Client: The target is a bacterial HicB family antitoxin from a type II toxin-antitoxin system: MTEAQRYPAHVFYSEEDEGFIAIAPDLPGCSAFGDTQEEAVGELRDAIVAWQMAARQAGNPVPEPSQPSSWARRAEMSSAK

The starting nanobody, numbered sequentially along its chain, is: EVQLLESGGGEVQPGGSLRLSCAASGFIFIYYDMSWYRQAPGKQREWVSTINSVGIIKYAESVKGRFTISRDNAKNTLYLQMSSLRAEDTAVYYCAKHPPSAGRIIPGRPAYWGQGTLVTVKP

Computed backbone of the complex, before any changes:
């Protein structure tokens, strides 16, 4: 599994672009497009690599991937009655 | 509604400079690739430069070294700094919004165009 795959991805359909946009919210401006959800997520891996390269070249830090454990803990607490 | 509003055009002498601006609204600016195109009288619209959502830049050979594209994501604004202007740079300049390209620059189909701003370089 590549480093890029550890970043959470959000995928949604865009009416005006007539296709799917995938974003990595941990990396501001990191986005990709595809004709299917699968394509958009696949393209997002390349976008993450490009984002990290651009940040390193500019001397900017690369944010760590968000940890899923924090949202999983919140969901578990919500369902406990 | 998507809006792209170009400004900063005008008349200059050869060798002069202008800075074009494009104010964007109606979409989440940081996730989109942004370009400048231009159309001279009687010619097809041609690509000038692109800055993608991750900040990677490419220029048409005819403007490389003379034009600088930039974006201010906090102000939702795209810029084109033009210098060493020549008569062949006379055109209507258009701001364009593209679907994101995964860190690549793909001259493609723009999703939306601005109204354009006229740049005239006097002989």
């Amino acid at each position: 599994m590549t480093e890029a795959q550890r970043y959470p991805a959000h995928v949604f359909y865009s009416e005006e672009d007539e296709g799917f946009i995938a974003i990595a919210p941990d990396l501001p401006g990191c986005s990709a497009f595809g004709d299917t959800q699968e394509e958009a997520v696949g393209e997002l891996r390349d976008a993450i690599v490009a984002w990290q390269m651009a940040a390193r070249q500019a001397g900017n830090p690369v944010p760590e991937p968000s940890q899923p454990s924090s949202w999983a803990r919140r969901a578990e607490m919500s369902s406990a009655k | 509604e998507v809006q792209l509003l170009e400004s900063g055009g005008g008349e200059v002498q050869p060798g002069g400079s202008l800075r074009l601006s494009c104010a964007a609204s109606g979409f989440i600016f940081i996730y989109y690739d942004m370009s400048w195109y231009r159309q001279a009288p009687g010619k097809q619209r041609e690509w000038v430069s692109t800055i993608n959502s991750v900040g990677i830049i490419k220029y048409a050979e005819s403007v490389k070294g003379r034009f600088t594209i930039s974006r201010d994501n906090a102000k939702n604004t795209l810029y084109l700094q033009m210098s060493s202007l020549r008569a062949e740079d006379t055109a209507v300049y258009y701001c364009a919004k593209h679907p994101p390209s995964a860190g690549r620059i793909i001259p493609g189909r723009p999703a939306y165009w601005g109204q354009g701003t006229l740049v005239t370089v006097k002989p």

Consultant: All structures and binding outcomes here are computed predictions, so experiments might show something different.

Client: Is the P110R mutant worse at binding than the starting design?

Consultant: No, they're predicted to be comparable. The binder's P110, in CDR3, has no lasting contact, and arginine only grazes target E18. The starting design remains the parent sequence.

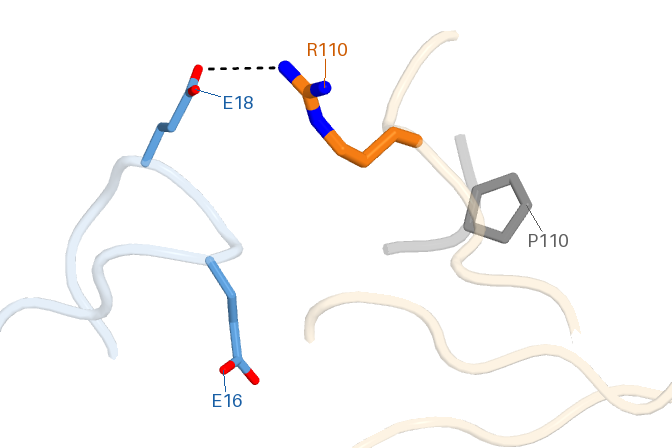
P110R beside target E16 and E18, with the old side chain gray, the new one orange and target residues blue. Each close-up shows one of several predicted models, with close polar atoms joined by dashes; only those that persist from model to model count as bonds in the text.

Client: Is Y32A harmful or helpful to the complex?

Consultant: Helpful, by prediction. In CDR1, Y32 hydrogen-bonds to target D17 and rests against D17 and I21. Alanine gives that up, but binder V54 reaches target C30 and A47, and binder P100 gains a backbone hydrogen bond with target F33. Although a few other contacts go, removing the ring may let the binder settle better. Y32A joins the parent sequence.

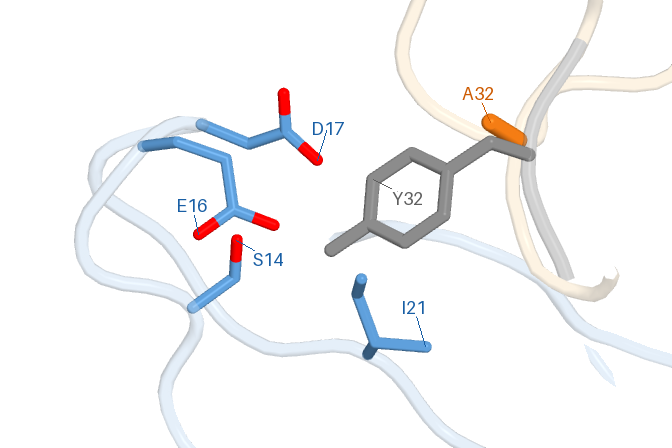
Y32A with target S14, E16, D17 and I21.

Client: Tighter or looser binding after P110R on this new parent sequence?

Consultant: Tighter, as modelled. Here the proline lies against target E18, while arginine hydrogen-bonds to the backbone of target D17. Y32A may have positioned the loop so that a long, positive side chain can use this acidic stretch. P110R is kept.

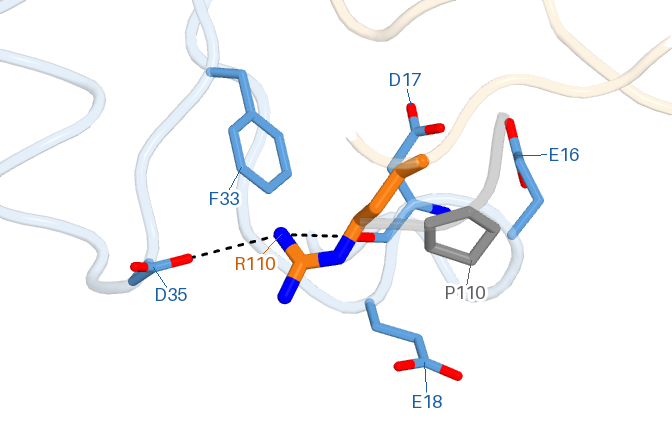
P110R with target E16, D17, E18, F33 and D35.

Client: What verdict would you give S53V+R110E?

Consultant: Unfavourable; predicted binding goes down. S53, in CDR2, hydrogen-bonds to target S31 and the G29 backbone, which valine's side chain cannot do. Glutamate at 110 loses the bond to target D17 and brings negative charge toward an acidic loop. Either edit could be responsible.

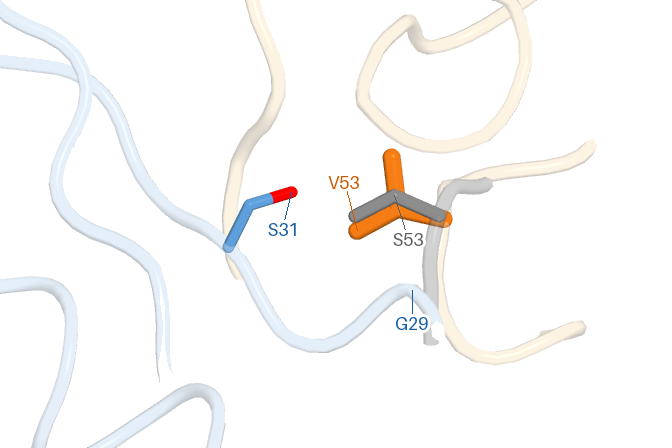
S53V with target G29 and S31.

Client: How does R104L alter recognition of the target?

Consultant: Recognition is predicted to worsen. R104, in CDR3, forms a salt bridge with E43 on a target helix, while leucine finds no steady partner. Binder Y31 also loses target F12, and binder V54 loses target A47, so the missing bridge need not be the cause.

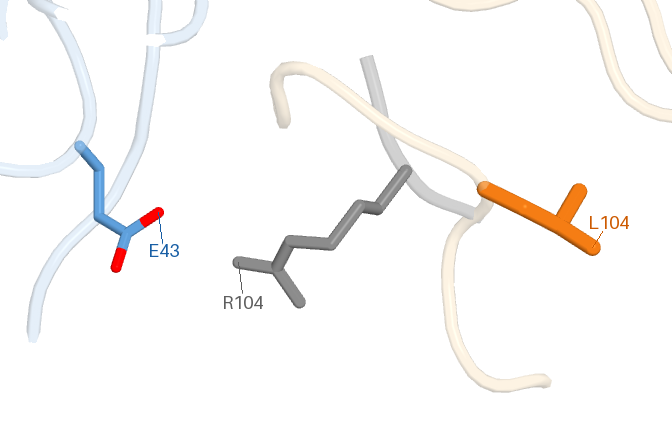
R104L with target E43.

Client: Is the I30M+N52F mutant worse at binding than the parent sequence?

Consultant: No, it's predicted to be better. CDR1 residue 30 only brushes target G29 afterwards, much as before, and CDR2 residue 52 has no stable contact either way, so their contacts don't explain the gain. Among other shifts, binder Y31 recovers a backbone hydrogen bond to target S31. Both edits carry forward, with neither individually credited.

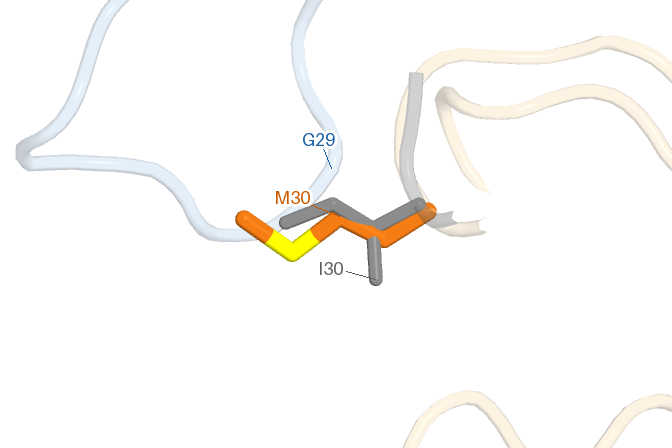
I30M with target G29.

Client: Is V54Y harmful or helpful?

Consultant: Very harmful, in the prediction. V54, in CDR2, nestles against target C30, A47, A50 and W51. Tyrosine keeps the latter two and adds a backbone hydrogen bond with target G29, but loses C30 and A47. The ring is probably too bulky for this hydrophobic patch.

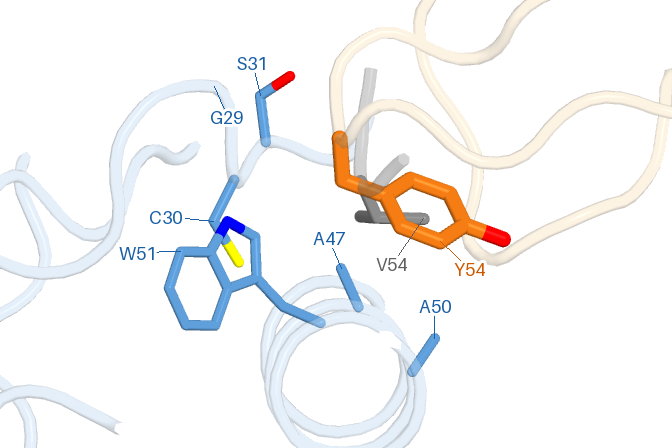
V54Y with target G29, C30, A47, A50 and W51.

Client: Tighter or looser after Y112D?

Consultant: Neither, really, as computed. Y112, in CDR3, lies against target E16 and hydrogen-bonds to its backbone. Aspartate loses both interactions and sits near the like charge of target D17. That looks costly, and the contacts don't explain the tolerance. The parent sequence stays.

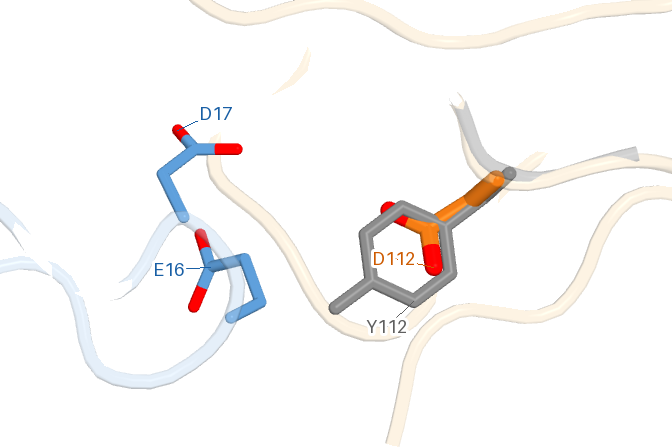
Y112D with target E16 and D17.

Client: What is your verdict on Y31F?

Consultant: Neutral; predicted binding is flat. Phenylalanine preserves this CDR1 residue's contacts with target I23, G29 and S31, including the backbone hydrogen bond, and adds target F12. The hydroxyl seems dispensable, but the edit isn't adopted.

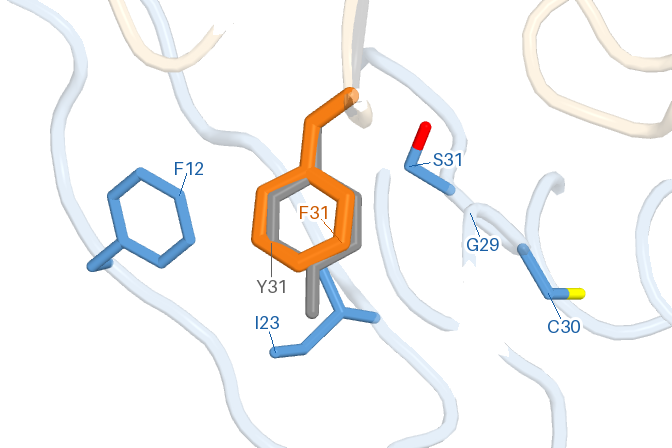
Y31F with target F12, I23, G29 and S31.

Client: How does R104A alter recognition?

Consultant: Modelled recognition is essentially unchanged. Alanine gives up salt bridges to target E43 and D46, which suggests they contribute little overall. Leucine's setback may therefore reflect its own shape or the earlier parent sequence. Arginine stays.

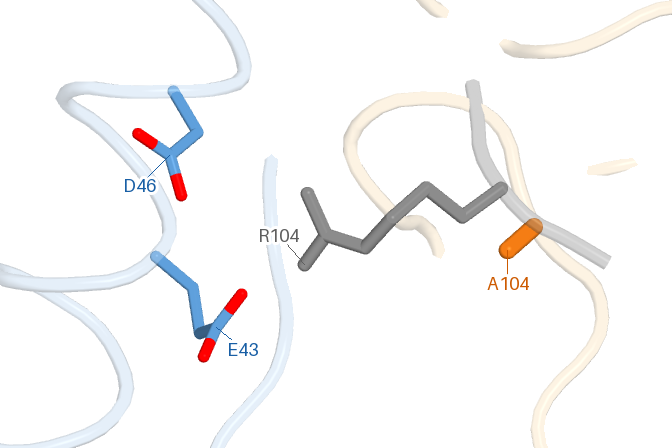
R104A with target E43 and D46.

Client: Does the P100T mutant bind worse than the parent sequence?

Consultant: No, they're expected to be comparable. P100, in CDR3, sits against target strand residues I21, S31, A32 and F33. Threonine loses F33, backbone bond included, but keeps the others and hydrogen-bonds to S31. The new polar contacts may offset the loss. Proline is retained.

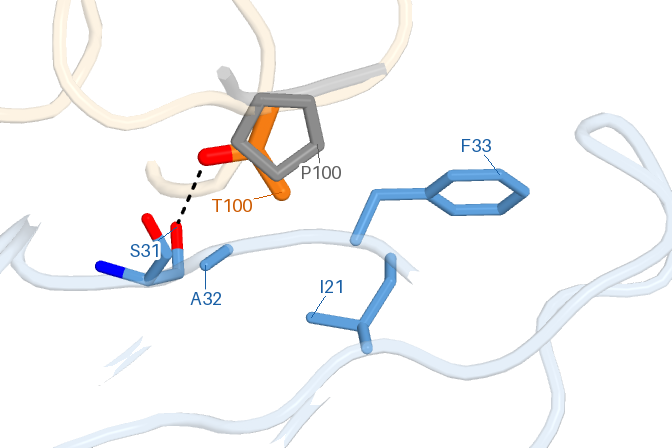
P100T with target I21, S31, A32 and F33.

Client: Does V54F+I56Y harm or help the complex?

Consultant: It's predicted to harm it greatly. Like tyrosine, phenylalanine at 54 loses target C30 and A47, despite gaining A54 and a backbone bond with G29. Nearby in CDR2, I56 touches target A50, whereas tyrosine there has no steady contact. The result fits a size limit at binder position 54, though I56Y may contribute.

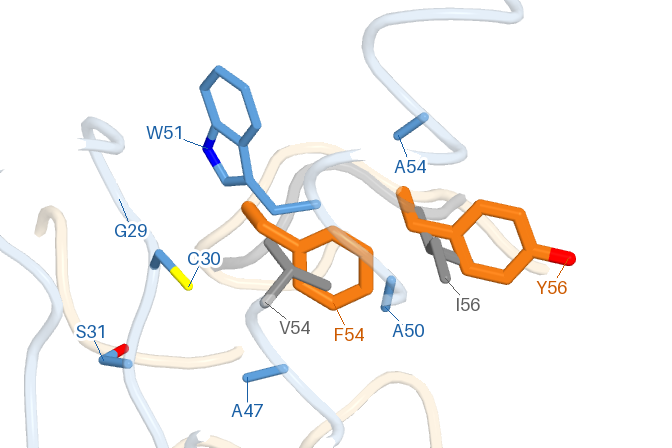
V54F+I56Y with target G29, C30, A47, A50, W51 and A54.

Client: Tighter or looser after I28D+V54I?

Consultant: Looser, by prediction. I28, in CDR1, leans on target F12, a hydrophobic contact that aspartate loses. Isoleucine at 54 keeps valine's partners, although binder I56 parts from target A50. The lost F12 contact is a plausible cause, but so is the added bulk.

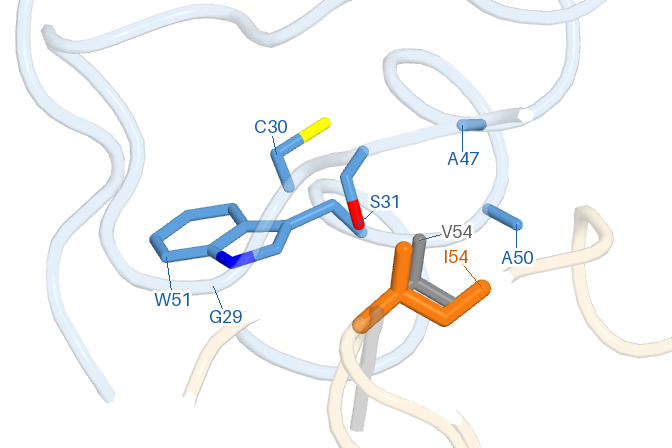
V54I with target C30, A47, A50 and W51.

Client: What verdict does S53Y get?

Consultant: Strongly unfavourable; computed binding drops sharply. Tyrosine rests on target G29 but forfeits serine's hydrogen bonds to G29 and S31. Its binder neighbour V54 also loses target A47 and A50. A small polar residue here seems both to supply hydrogen bonds and to let V54 reach the helix.

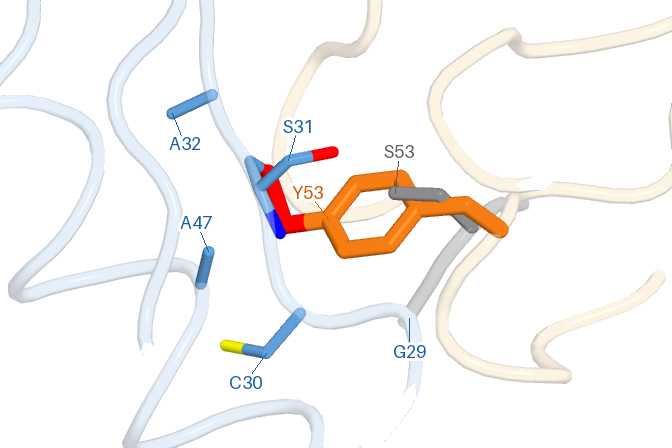
S53Y with target G29, S31 and A47.

Client: How does F27K+S53M alter recognition?

Consultant: Predicted recognition worsens. F27, in CDR1, lies against target E16, which lysine only skims despite its opposite charge. Methionine at 53 touches target G29 without serine's hydrogen bonds, and binder Y31 trades target G29 and S31 for F12 and I21. This fits the other S53 replacements, though F27K may share the blame.

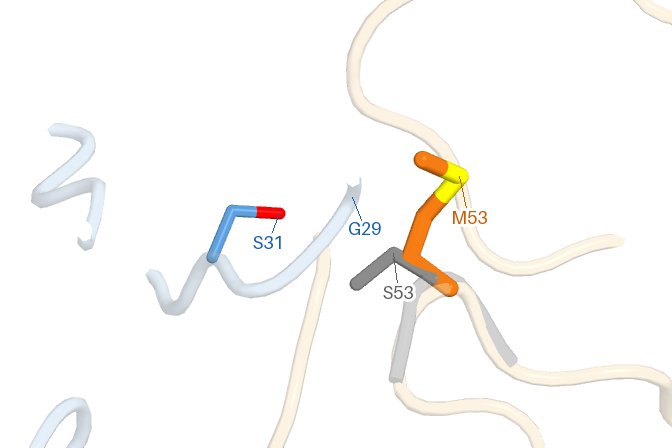
S53M with target G29 and S31.

Client: Is the G55S mutant worse at binding than the parent sequence?

Consultant: No, they're modelled as comparable. Either residue at this CDR2 position just grazes target A54, so serine apparently has little to engage. Binder F27 loses target E16 without evident cost. Glycine stays.

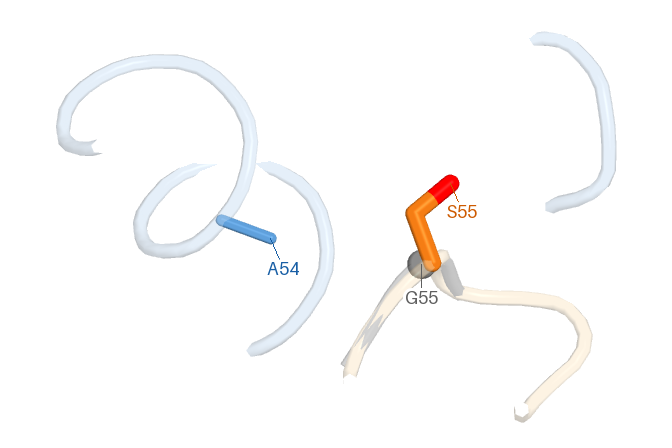
G55S with target A54.

Client: Is A102S harmful or helpful?

Consultant: Neither; it's predicted to be roughly neutral. Both small side chains fit this CDR3 position against target D46 and A47. Binder R104 loses its salt bridges while binder R109 gains one with target D35, possibly an even trade. The parent sequence is unchanged.

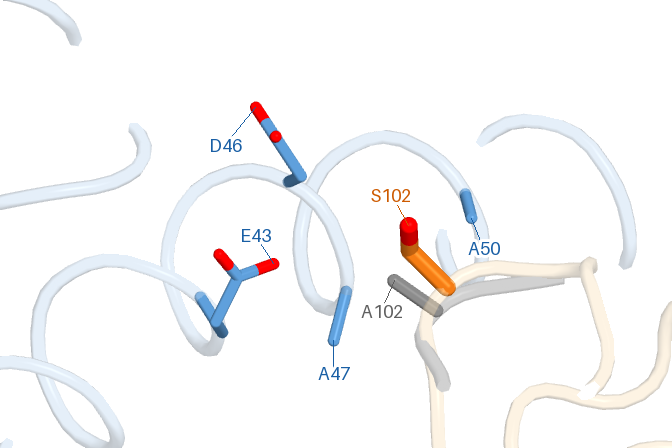
A102S with target E43, D46, A47 and A50.

Client: Tighter or looser after M30I+R104K?

Consultant: Neither, according to the prediction. Binder residue 30 still only brushes target G29, and lysine keeps the bridge to target E43 while losing D46. Restoring isoleucine without clear cost hints that N52F mattered in the earlier pair, but no mutant isolates it. Neither M30I nor R104K is kept.

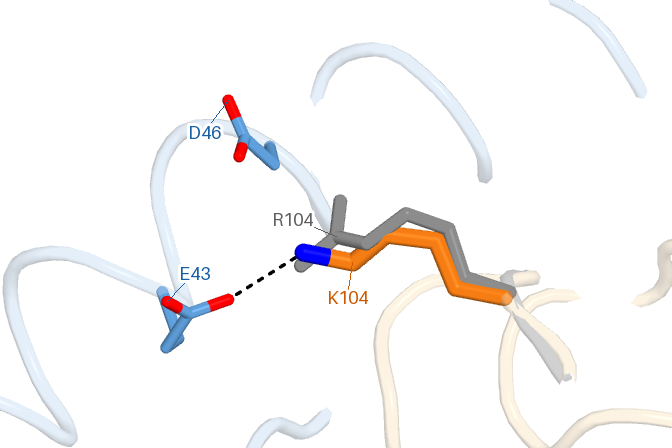
R104K with target E43 and D46.

Client: Which design is best overall?

Consultant: The one carrying I30M+Y32A+N52F+P110R, predicted to bind far better than the start, with a confidently modelled interface: EVQLLESGGGEVQPGGSLRLSCAASGFIFMYADMSWYRQAPGKQREWVSTIFSVGIIKYAESVKGRFTISRDNAKNTLYLQMSSLRAEDTAVYYCAKHPPSAGRIIPGRRAYWGQGTLVTVKP

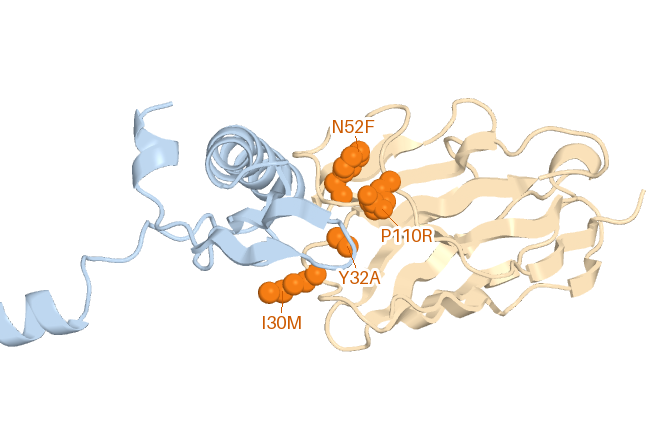
The whole final complex, with the target pale blue, the binder pale orange and side chains that differ from the start as orange spheres.

Client: What does this target want from a binder?

Consultant: The predictions most clearly favour compact residues in CDR2: serine at 53 to hydrogen-bond with target G29 and S31, and valine at 54 to fit against target C30, A47, A50 and W51. The target's strands are covered by an aromatic ring at binder position 31 and proline, or comparably threonine, at 100. Hydrophobic I28 and I56 flank the binder's interface, though their individual value is uncertain.

At the target's acidic E16 to E18 stretch, the favoured design places positive K97 and R110, with the arginine helping only once binder Y32 has shrunk to alanine. M30 and F52 are favoured as a pair, for unclear reasons. Binder positions 55, 102 and 112 tolerate the replacements tried, and 104 accepts alanine or lysine.

The predictions argue against leucine at 104, against giving up the hydrogen bonds of S53, and above all against aromatic rings at binder positions 53 and 54.